The target is a nuclear transport factor 2 family protein from Pseudomonadota.

Target sequence: MSTARELLVEFFDCLRNLNTSVDRCVELFADDGVFEFPYLPTVGLDGRFQGKAEIRGVLELIRSNFVSFTLSKIDIHELKDGSGLFTEYHSECFVGGTERVYAQDYVSRLVVENGKIKLLREYLNVILTARALLPNGLADVPESALAMKG

Starting minibinder sequence: MEDQEGYTDEELLEIVENVIDAVEEMLDNADGVDPEEVRRTREYLPKLKALRAKVLRRIRTGEGGSGRRRR

Computed backbone of the complex, before any changes:
């Protein structure tokens, strides 16, 4: 059974190689696993993907839009009972669709169940996301943008 | 490739340099990588280098910083 740390390390390796690793990355998740970004709805983006089909969908969007992910400043804080971890890390990439660079600082929670990712929750700076990913940057953020949590 | 608001020129240069390094490393080690991904990545490298050049010019002219002579 994979530990939370082993799952996180494999997930990071998948992100660095996503053009060939989508299937492998999906298989890190439990059948009912959740990959989520609670603050993305603030800038009008979907932020919760439940089950392998939805998770594959978001990984394919990442694959098609992001080039050459680098991950650095990785700091990992495992829970003593082995149920999961928190991690902090920095990422940088090129966004093909907008032709912009995208730098981000994450705090993430990973919950492990039966050697699979039950929850991967990514907290991020949504202003950076909007500036890098939305066609017109911040101008595309809905004026009345609402933070919605499922 | 347009300039990005929200970064100082020094911050933007650092990010662009890091991404160029990663792109060049991937292209140098492309054995086993999908050829279409390699082609797409090669397409983007000149755009990254053009952005780097633009940012460097702004720094050198003092538009993004203070300071005087380096000579």
């Amino acid at each position: 059974m994979s530990t939370a740390r082993e799952l996180l390390v494999e997930f990071f390796d998948c992100l660095r190689n996503l053009n060939t690793s989508v299937d492998r990355c999906v298989e890190l998740f439990a059948d009912d696993g959740v990959f989520e970004f609670p603050y993305l709805p603030t800038v009008g983006l979907d932020g919760r993907f439940q089950g392998k089909a939805e998770i594959r969908g978001v990984l394919e969007l990442i694959r098609s839009n992001f080039v050459s992910f680098t991950l650095s400043k990785i700091d990992i804080h495992e829970l003593k009972d082995g149920s999961g971890l928190f991690t902090e890390y920095h990422s940088e990439c090129f966004v093909g669709g907008t032709e912009r660079v995208y730098a981000q600082d994450y705090v993430s929670r990973l919950v492990v169940e039966n050697g699979k990712i039950k929850l991967l929750r990514e907290y991020l700076n949504v202003i950076l996301t909007a500036r890098a990913l939305l066609p017109n940057g911040l101008a595309d953020v809905p004026e009345s943008a609402l933070a919605m949590k499922g | 490739m347009e300039d990005q608001e929200g970064y100082t020129d020094e911050e933007l240069l650092e990010i662009v340099e890091n991404v160029i390094d990663a792109v060049e490393e991937m292209l140098d080690n492309a054995d086993g990588v999908d050829p279409e991904e390699v082609r797409r990545t090669r397409e983007y490298l000149p755009k990254l280098k053009a952005l780097r050049a633009k940012v460097l010019r702004r720094i050198r002219t003092g538009e993004g910083g203070s300071g005087r002579r380096r000579r």

Every structure here, and every gain, loss or tie in binding, is computed rather than measured.

## Candidate 1: Y7V+V23I

Q: The binder's Tyr7, in a loop, rests against target Leu128, while its Val23, in helix 1, grazes target Val67 and Ser68. Does Y7V+V23I bind more tightly than the starting design?

A: No, it is predicted to bind less tightly, so the start remains the working design. Ile23 settles against target Val67 and Ser68, with a backbone hydrogen bond to the latter, but Val7 finds no lasting contact. Losing the aromatic ring may outweigh the gain, though neither substitution is tested alone.

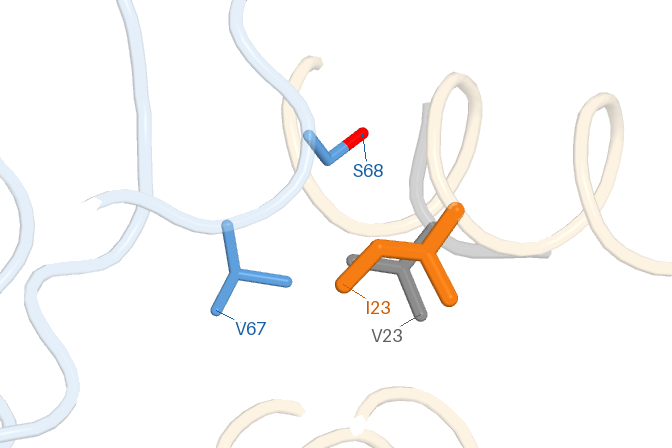
V23I beside target Val67 and Ser68, with the old side chain gray, the new one orange and target residues blue. Only one of the repeated predictions is pictured each time, with dashes for its possible hydrogen bonds; the text follows the consensus of the predictions, so the two can differ.

## Candidate 2: E37M

Q: Glu37, in the binder's helix 2, lies against target Asn19. Would you keep E37M or drop it?

A: Either way; predicted binding hardly shifts, and the working design keeps Glu37. Methionine leans on the same asparagine, suggesting that glutamate's charge contributes little in this setting.

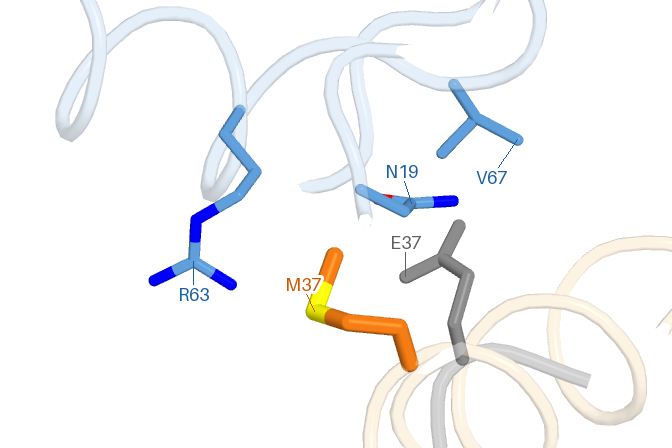
E37M with target Asn19, Arg63 and Val67.

## Candidate 3: E37D

Q: E37D shortens that same binder glutamate beside target Asn19 while preserving its charge. Should I prioritize it when choosing binders to make?

A: Yes; predicted binding rises, and E37D joins the working design. Asp37 still touches target Asn19, now hydrogen-bonds to it, and forms a salt bridge with target Arg63. The shorter side chain probably holds its carboxylate in a more useful spot. Elsewhere, binder Asn18 loses its packing against target Glu92.

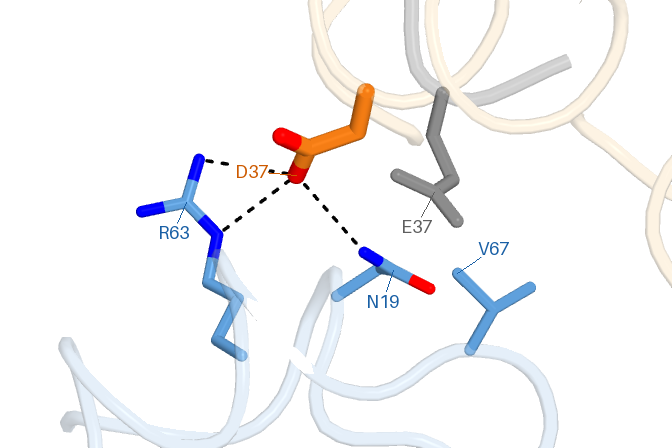
E37D with target Asn19, Arg63 and Val67.

## Candidate 4: I15K+Y44L

Q: Binder Ile15, in helix 1, covers target Glu92, Val101 and Ala103. Binder Tyr44, in helix 2, covers target Val67, Phe94 and Gly96. Would I15K+Y44L hurt binding?

A: Yes, it is predicted to hurt badly, and the pair is dropped. The binder can no longer be placed reliably on the target. Burying a lysine's charge against valine and alanine is a plausible cause, but the lost tyrosine may contribute too.

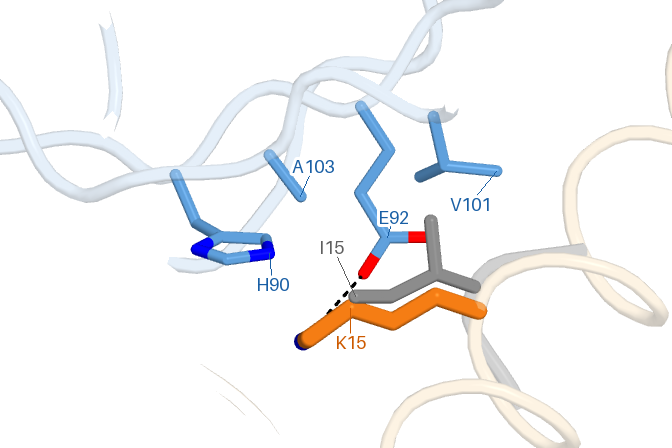
I15K with target His90, Glu92, Val101 and Ala103.

## Candidate 5: E5L+D37E+K47A

Q: The binder's loop residue Glu5 and helix 2 residues Asp37 and Lys47 form salt bridges with target Arg131, Arg63 and Glu99, respectively. Asp37 also hydrogen-bonds to target Asn19. Is E5L+D37E+K47A an improvement or a regression?

A: A large predicted regression, so the working design stands. Leu5 and Ala47 cannot pair with charges and only brush the target. Glu37 keeps its salt bridge but loses the hydrogen bond, and binder Gln4 lets go of target Arg100 and Val101. These losses probably add up, though their shares are unknown.

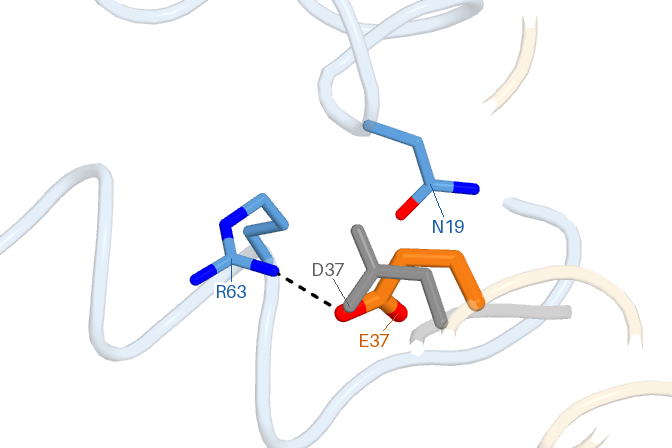
D37E with target Asn19 and Arg63.

## Candidate 6: D37Y+R40N+Y44V

Q: Along binder helix 2, Asp37 engages target Asn19 and Arg63, Arg40 touches target Ser64, and Tyr44 covers target Val67, Phe94 and Gly96. Does D37Y+R40N+Y44V bind more tightly than the working design?

A: No, about as tightly in the prediction, and it is not carried forward. Tyr37 merely rests on target Asn19, Asn40 has no stable partner, and Val44 reaches target Val67 and Phe94 but not Gly96. Binder Val19 and Val33 lose contacts too. The thinner interface does not explain the tie, and the substitutions may mask one another's effects.

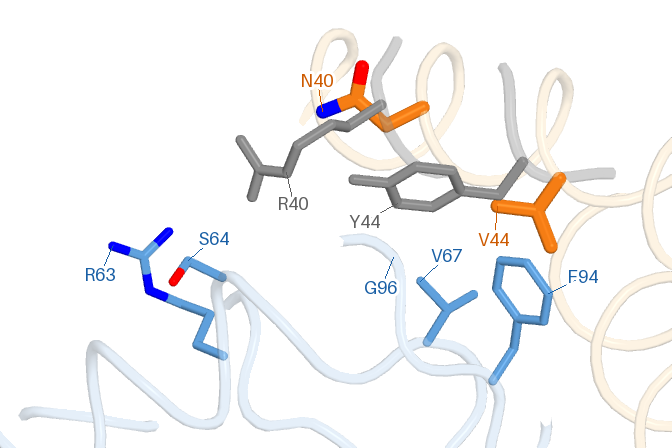
Y44V and R40N with target Arg63, Ser64, Val67, Phe94 and Gly96.

## Candidate 7: G6N+A22D

Q: The binder's loop residue Gly6 skims target Leu128 and Arg131, and its Ala22, in helix 1, skims target Ser68 and Thr70. Would you keep G6N+A22D or drop it?

A: Drop it; predicted binding suffers. Asn6 touches target Leu128 and hydrogen-bonds to Arg131, while Asp22 hydrogen-bonds to target Ser68 and touches Thr70. However, binder Val19 slips off target Phe94. Polar groups must shed water to pair up, so the new bonds may not repay that cost and the lost packing.

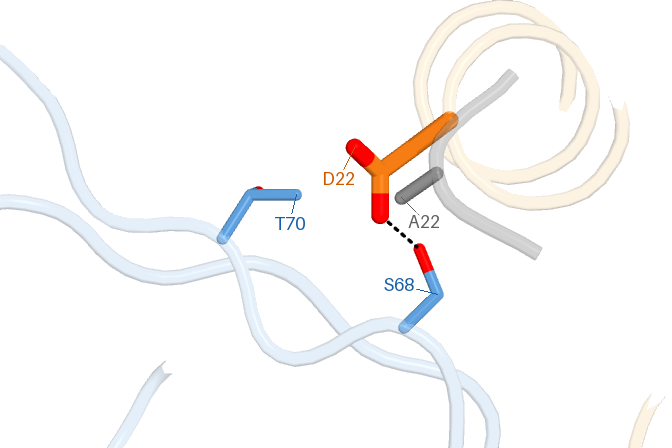
A22D with target Ser68 and Thr70.

## Candidate 8: Y7S+I15M+L48K

Q: Binder Tyr7 now touches target Leu128 and Ala103, hydrogen-bonding to the latter's backbone. Binder Ile15 sits on target Glu92, Val101 and Ala103, and binder Leu48, in helix 2, meets target Phe94. Should I prioritize Y7S+I15M+L48K?

A: No, set it aside; predicted binding falls sharply. No dependable bound arrangement emerges. Removing a ring, swapping a branched side chain for a flexible one and putting a charge beside phenylalanine could each weaken the hydrophobic interface.

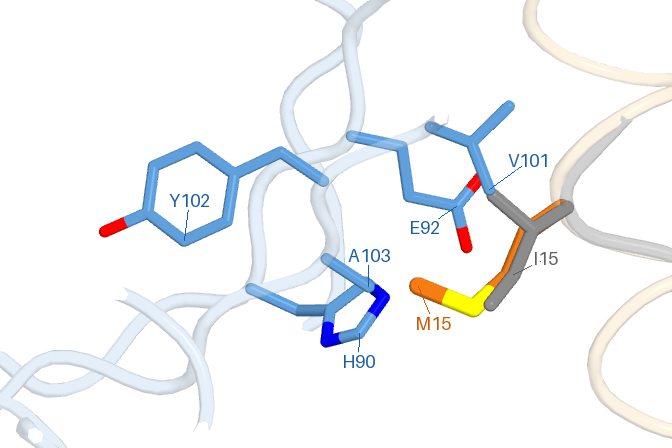
I15M, overlaid on the earlier design's pose, with target His90, Glu92, Val101, Tyr102 and Ala103.

## Candidate 9: Q4N+E25D+K49R

Q: The binder's loop residue Gln4 lies against target Arg100 and hydrogen-bonds to the backbone of target Val101. Its helical residues Glu25 and Lys49 make no lasting target contact. Would Q4N+E25D+K49R hurt binding?

A: No, it is actually predicted to help, and all three enter the working design. Asn4 keeps glutamine's contacts, while Asp25 and Arg49 stay off the target. Binder Asp3 gains a salt bridge with target Arg100 and binder Tyr7 reaches target Val101, although binder Val19 leaves target Phe94. The shorter Asn4 may draw the loop closer, but its effect is not isolated.

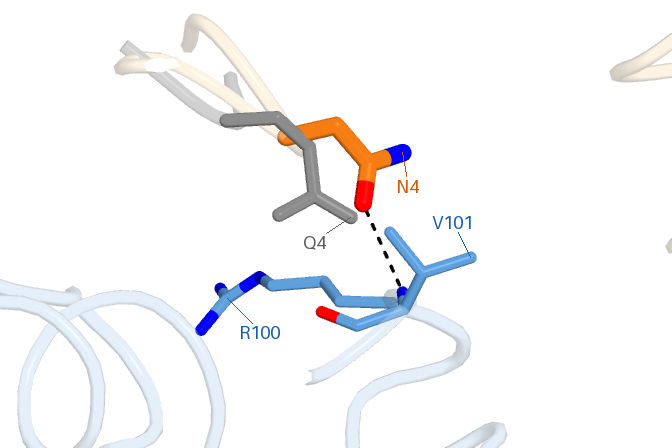
Q4N with target Arg100 and Val101.

## Candidate 10: V55L

Q: Val55, in binder helix 2, has no regular contact with the target. Is V55L an improvement or a regression?

A: A large regression in predicted binding, so Val55 stays. Leu55 does not engage the target either, yet binder Asp3 loses its salbridge with target Arg100, while binder Tyr7 picks up target Leu128. The larger side chain may disturb the binder's own packing and shift the loop, though the contacts hardly explain so big a drop.

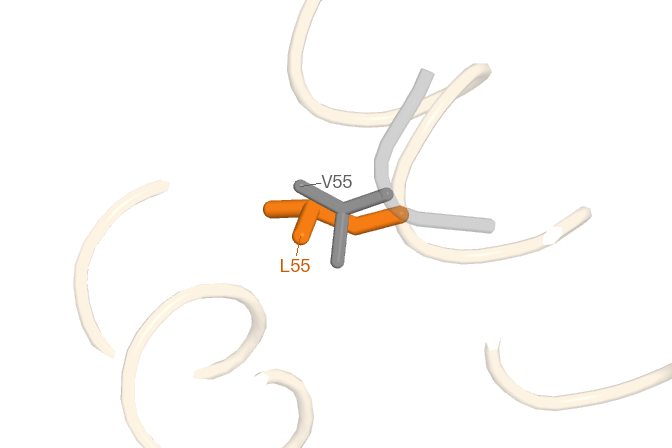
V55L, with no target residue near enough to draw.

## Candidate 11: E5P

Q: In the working design, the binder's loop residue Glu5 only brushes target Arg131. Does the E5P variant bind more tightly?

A: No, less tightly by prediction, and it is discarded. Pro5 sits against target Arg131, but binder Asp3 loses target Arg100 and binder Tyr7 loses target Val101. Proline restricts the backbone, perhaps pulling the loop out of a useful shape.

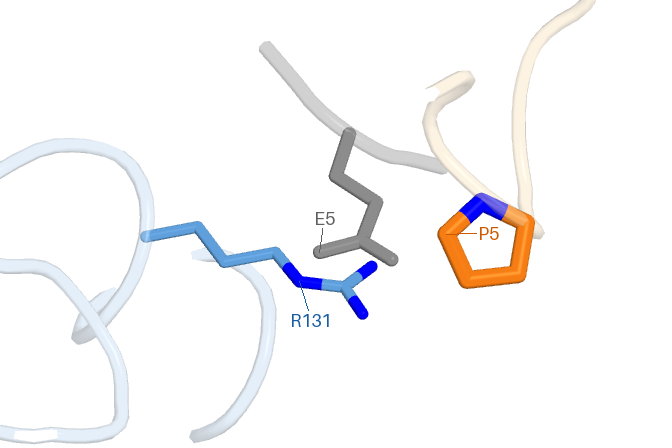
E5P beside target Arg131, with the old binder overlaid on the new pose.

## Candidate 12: R40K+Y44K

Q: Binder Arg40 is close to the like-charged target Arg63, and binder Tyr44 covers target Val67, Phe94 and Gly96. Would you keep R40K+Y44K or drop it?

A: Drop it; modelled binding weakens. Lys40 has no stable partner. Lys44 touches target Phe94, hydrogen-bonds to the backbone of target Gly96 and forms a salt bridge with target Glu99, but gives up Val67. A slender, charged chain may cover this nonpolar patch less well than a ring, though R40K could share the blame.

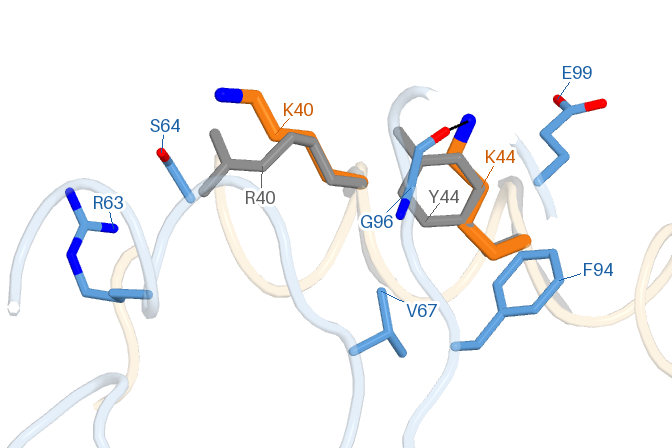
Y44K and R40K with target Arg63, Ser64, Val67, Phe94, Gly96 and Glu99.

## Candidate 13: R68G

Q: Arg68, in the binder's C-terminal tail, makes no persistent target contact. Should I prioritize R68G?

A: No particular reason to; predicted binding is essentially unchanged, and Arg68 stays. Gly68 is also uninvolved, as one might expect in a loose tail. Binder Asp3 loses its packing against target Arg100 at no apparent cost.

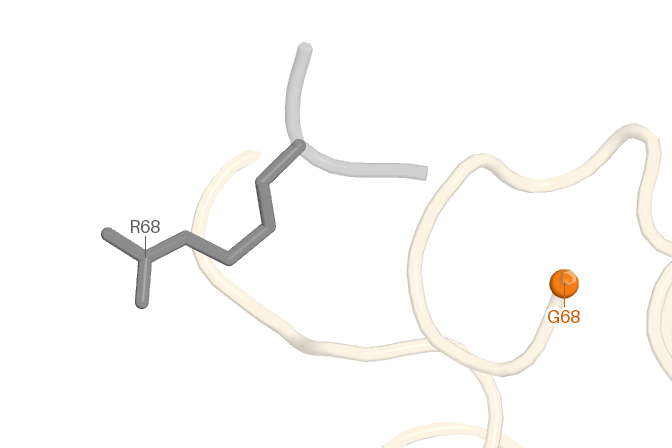
R68G, with the old binder overlaid on the new pose and no target residue in range.

## Candidate 14: V23A+P46K

Q: Binder Val23 hydrogen-bonds through its backbone to target Ser68, while binder Pro46, in helix 2, has no steady partner on the target. Would V23A+P46K hurt binding?

A: No, it is expected to help, and both join the working design. Ala23 keeps the backbone bond and Lys46 stays off the target, so contacts do not explain the gain. Alanine favors helices more than valine does, and proline disrupts them, so either substitution may steady the binder's fold.

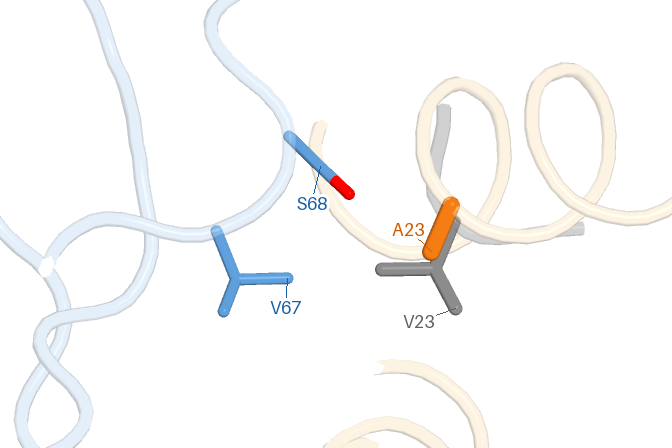
V23A with target Val67 and Ser68.

## Candidate 15: D3W+L51I

Q: The binder's loop residue Asp3 forms a salt bridge with target Arg100, and its Leu51, in helix 2, grazes target Val101. Is D3W+L51I an improvement or a regression?

A: A predicted regression, and neither is kept. Trp3 lies against target Arg100 but cannot pair with its charge, and binder Asn4 loses its hold on target Arg100 and Val101. Ile51 only skims target Phe94 and Glu99. The bulky tryptophan may dislodge the loop, though L51I could also matter.

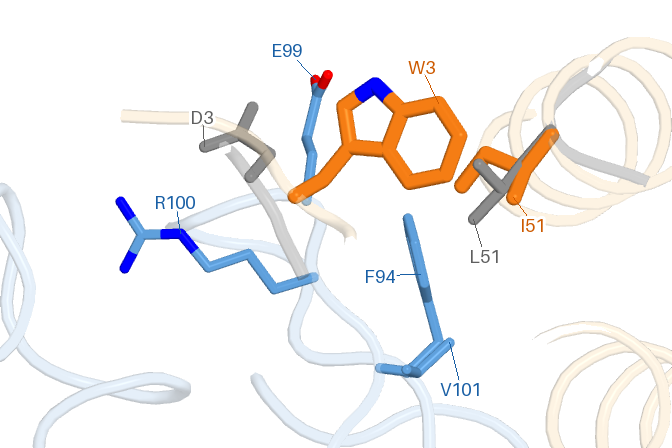
D3W and L51I with target Phe94, Glu99, Arg100 and Val101.

## Candidate 16: Y44F

Q: Binder Tyr44 rests on target Val67, Phe94 and Gly96, and Y44F removes only its hydroxyl. Does this variant bind more tightly?

A: No, it is predicted to bind less tightly, so Tyr44 stays. Phe44 touches the same residues, leaving the loss unexplained by contacts. Tyr44 hydrogen-bonds to the backbone of target Gly96 in the starting design, hinting at a role for the hydroxyl. However, that bond is not seen in the working design, and valine is tolerated in candidate 6.

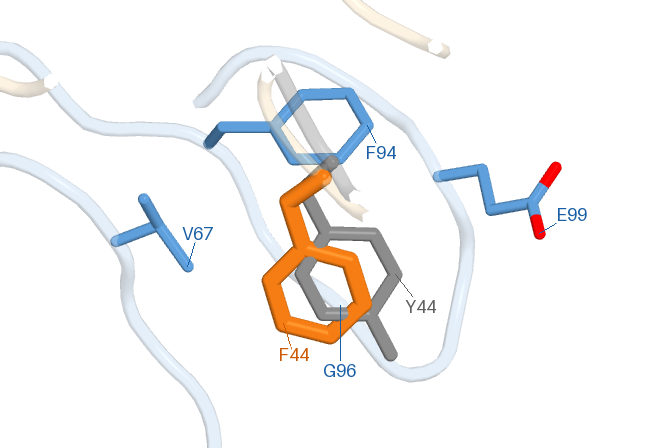
Y44F with target Val67, Phe94, Gly96 and Glu99.

## What the predictions favor

The best design is candidate 14, which carries Q4N+V23A+E25D+E37D+P46K+K49R. It has a confidently modelled interface and is predicted to bind far better than the start.

Final sequence: MEDNEGYTDEELLEIVENVIDAAEDMLDNADGVDPEDVRRTREYLKKLRALRAKVLRRIRTGEGGSGRRRR

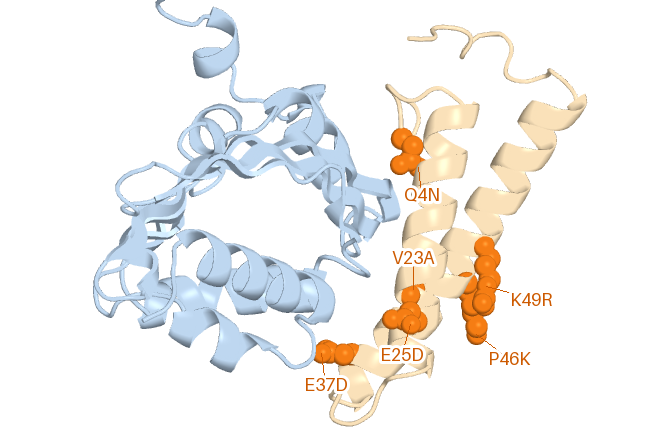
The final complex, with the target pale blue, the binder pale orange and side chains that differ from the start as orange spheres.

The predictions favor a hydrophobic center, with binder Tyr7 and Ile15 over target Val101 and Ala103, binder Tyr44 over target Val67 and Phe94, and binder Leu48 against that same phenylalanine. Tyrosine beats phenylalanine at position 44, while evidence for the other positions comes from combined substitutions.

Around that center, they favor short polar side chains on the binder: Asp37 for target Asn19 and Arg63, Asp3 for target Arg100, and Asn4 for the backbone of target Val101. Binder Lys47 supplies a positive charge for target Glu99, and helix-friendly residues appear useful at binder positions 23 and 46.

They disfavor candidates that put lysine in the hydrophobic center, bring proline or tryptophan into the N-terminal loop at positions 5 or 3, or enlarge binder Val55 to leucine. New hydrogen bonds and salt bridges are no guarantee of better predicted binding, especially when existing packing is lost.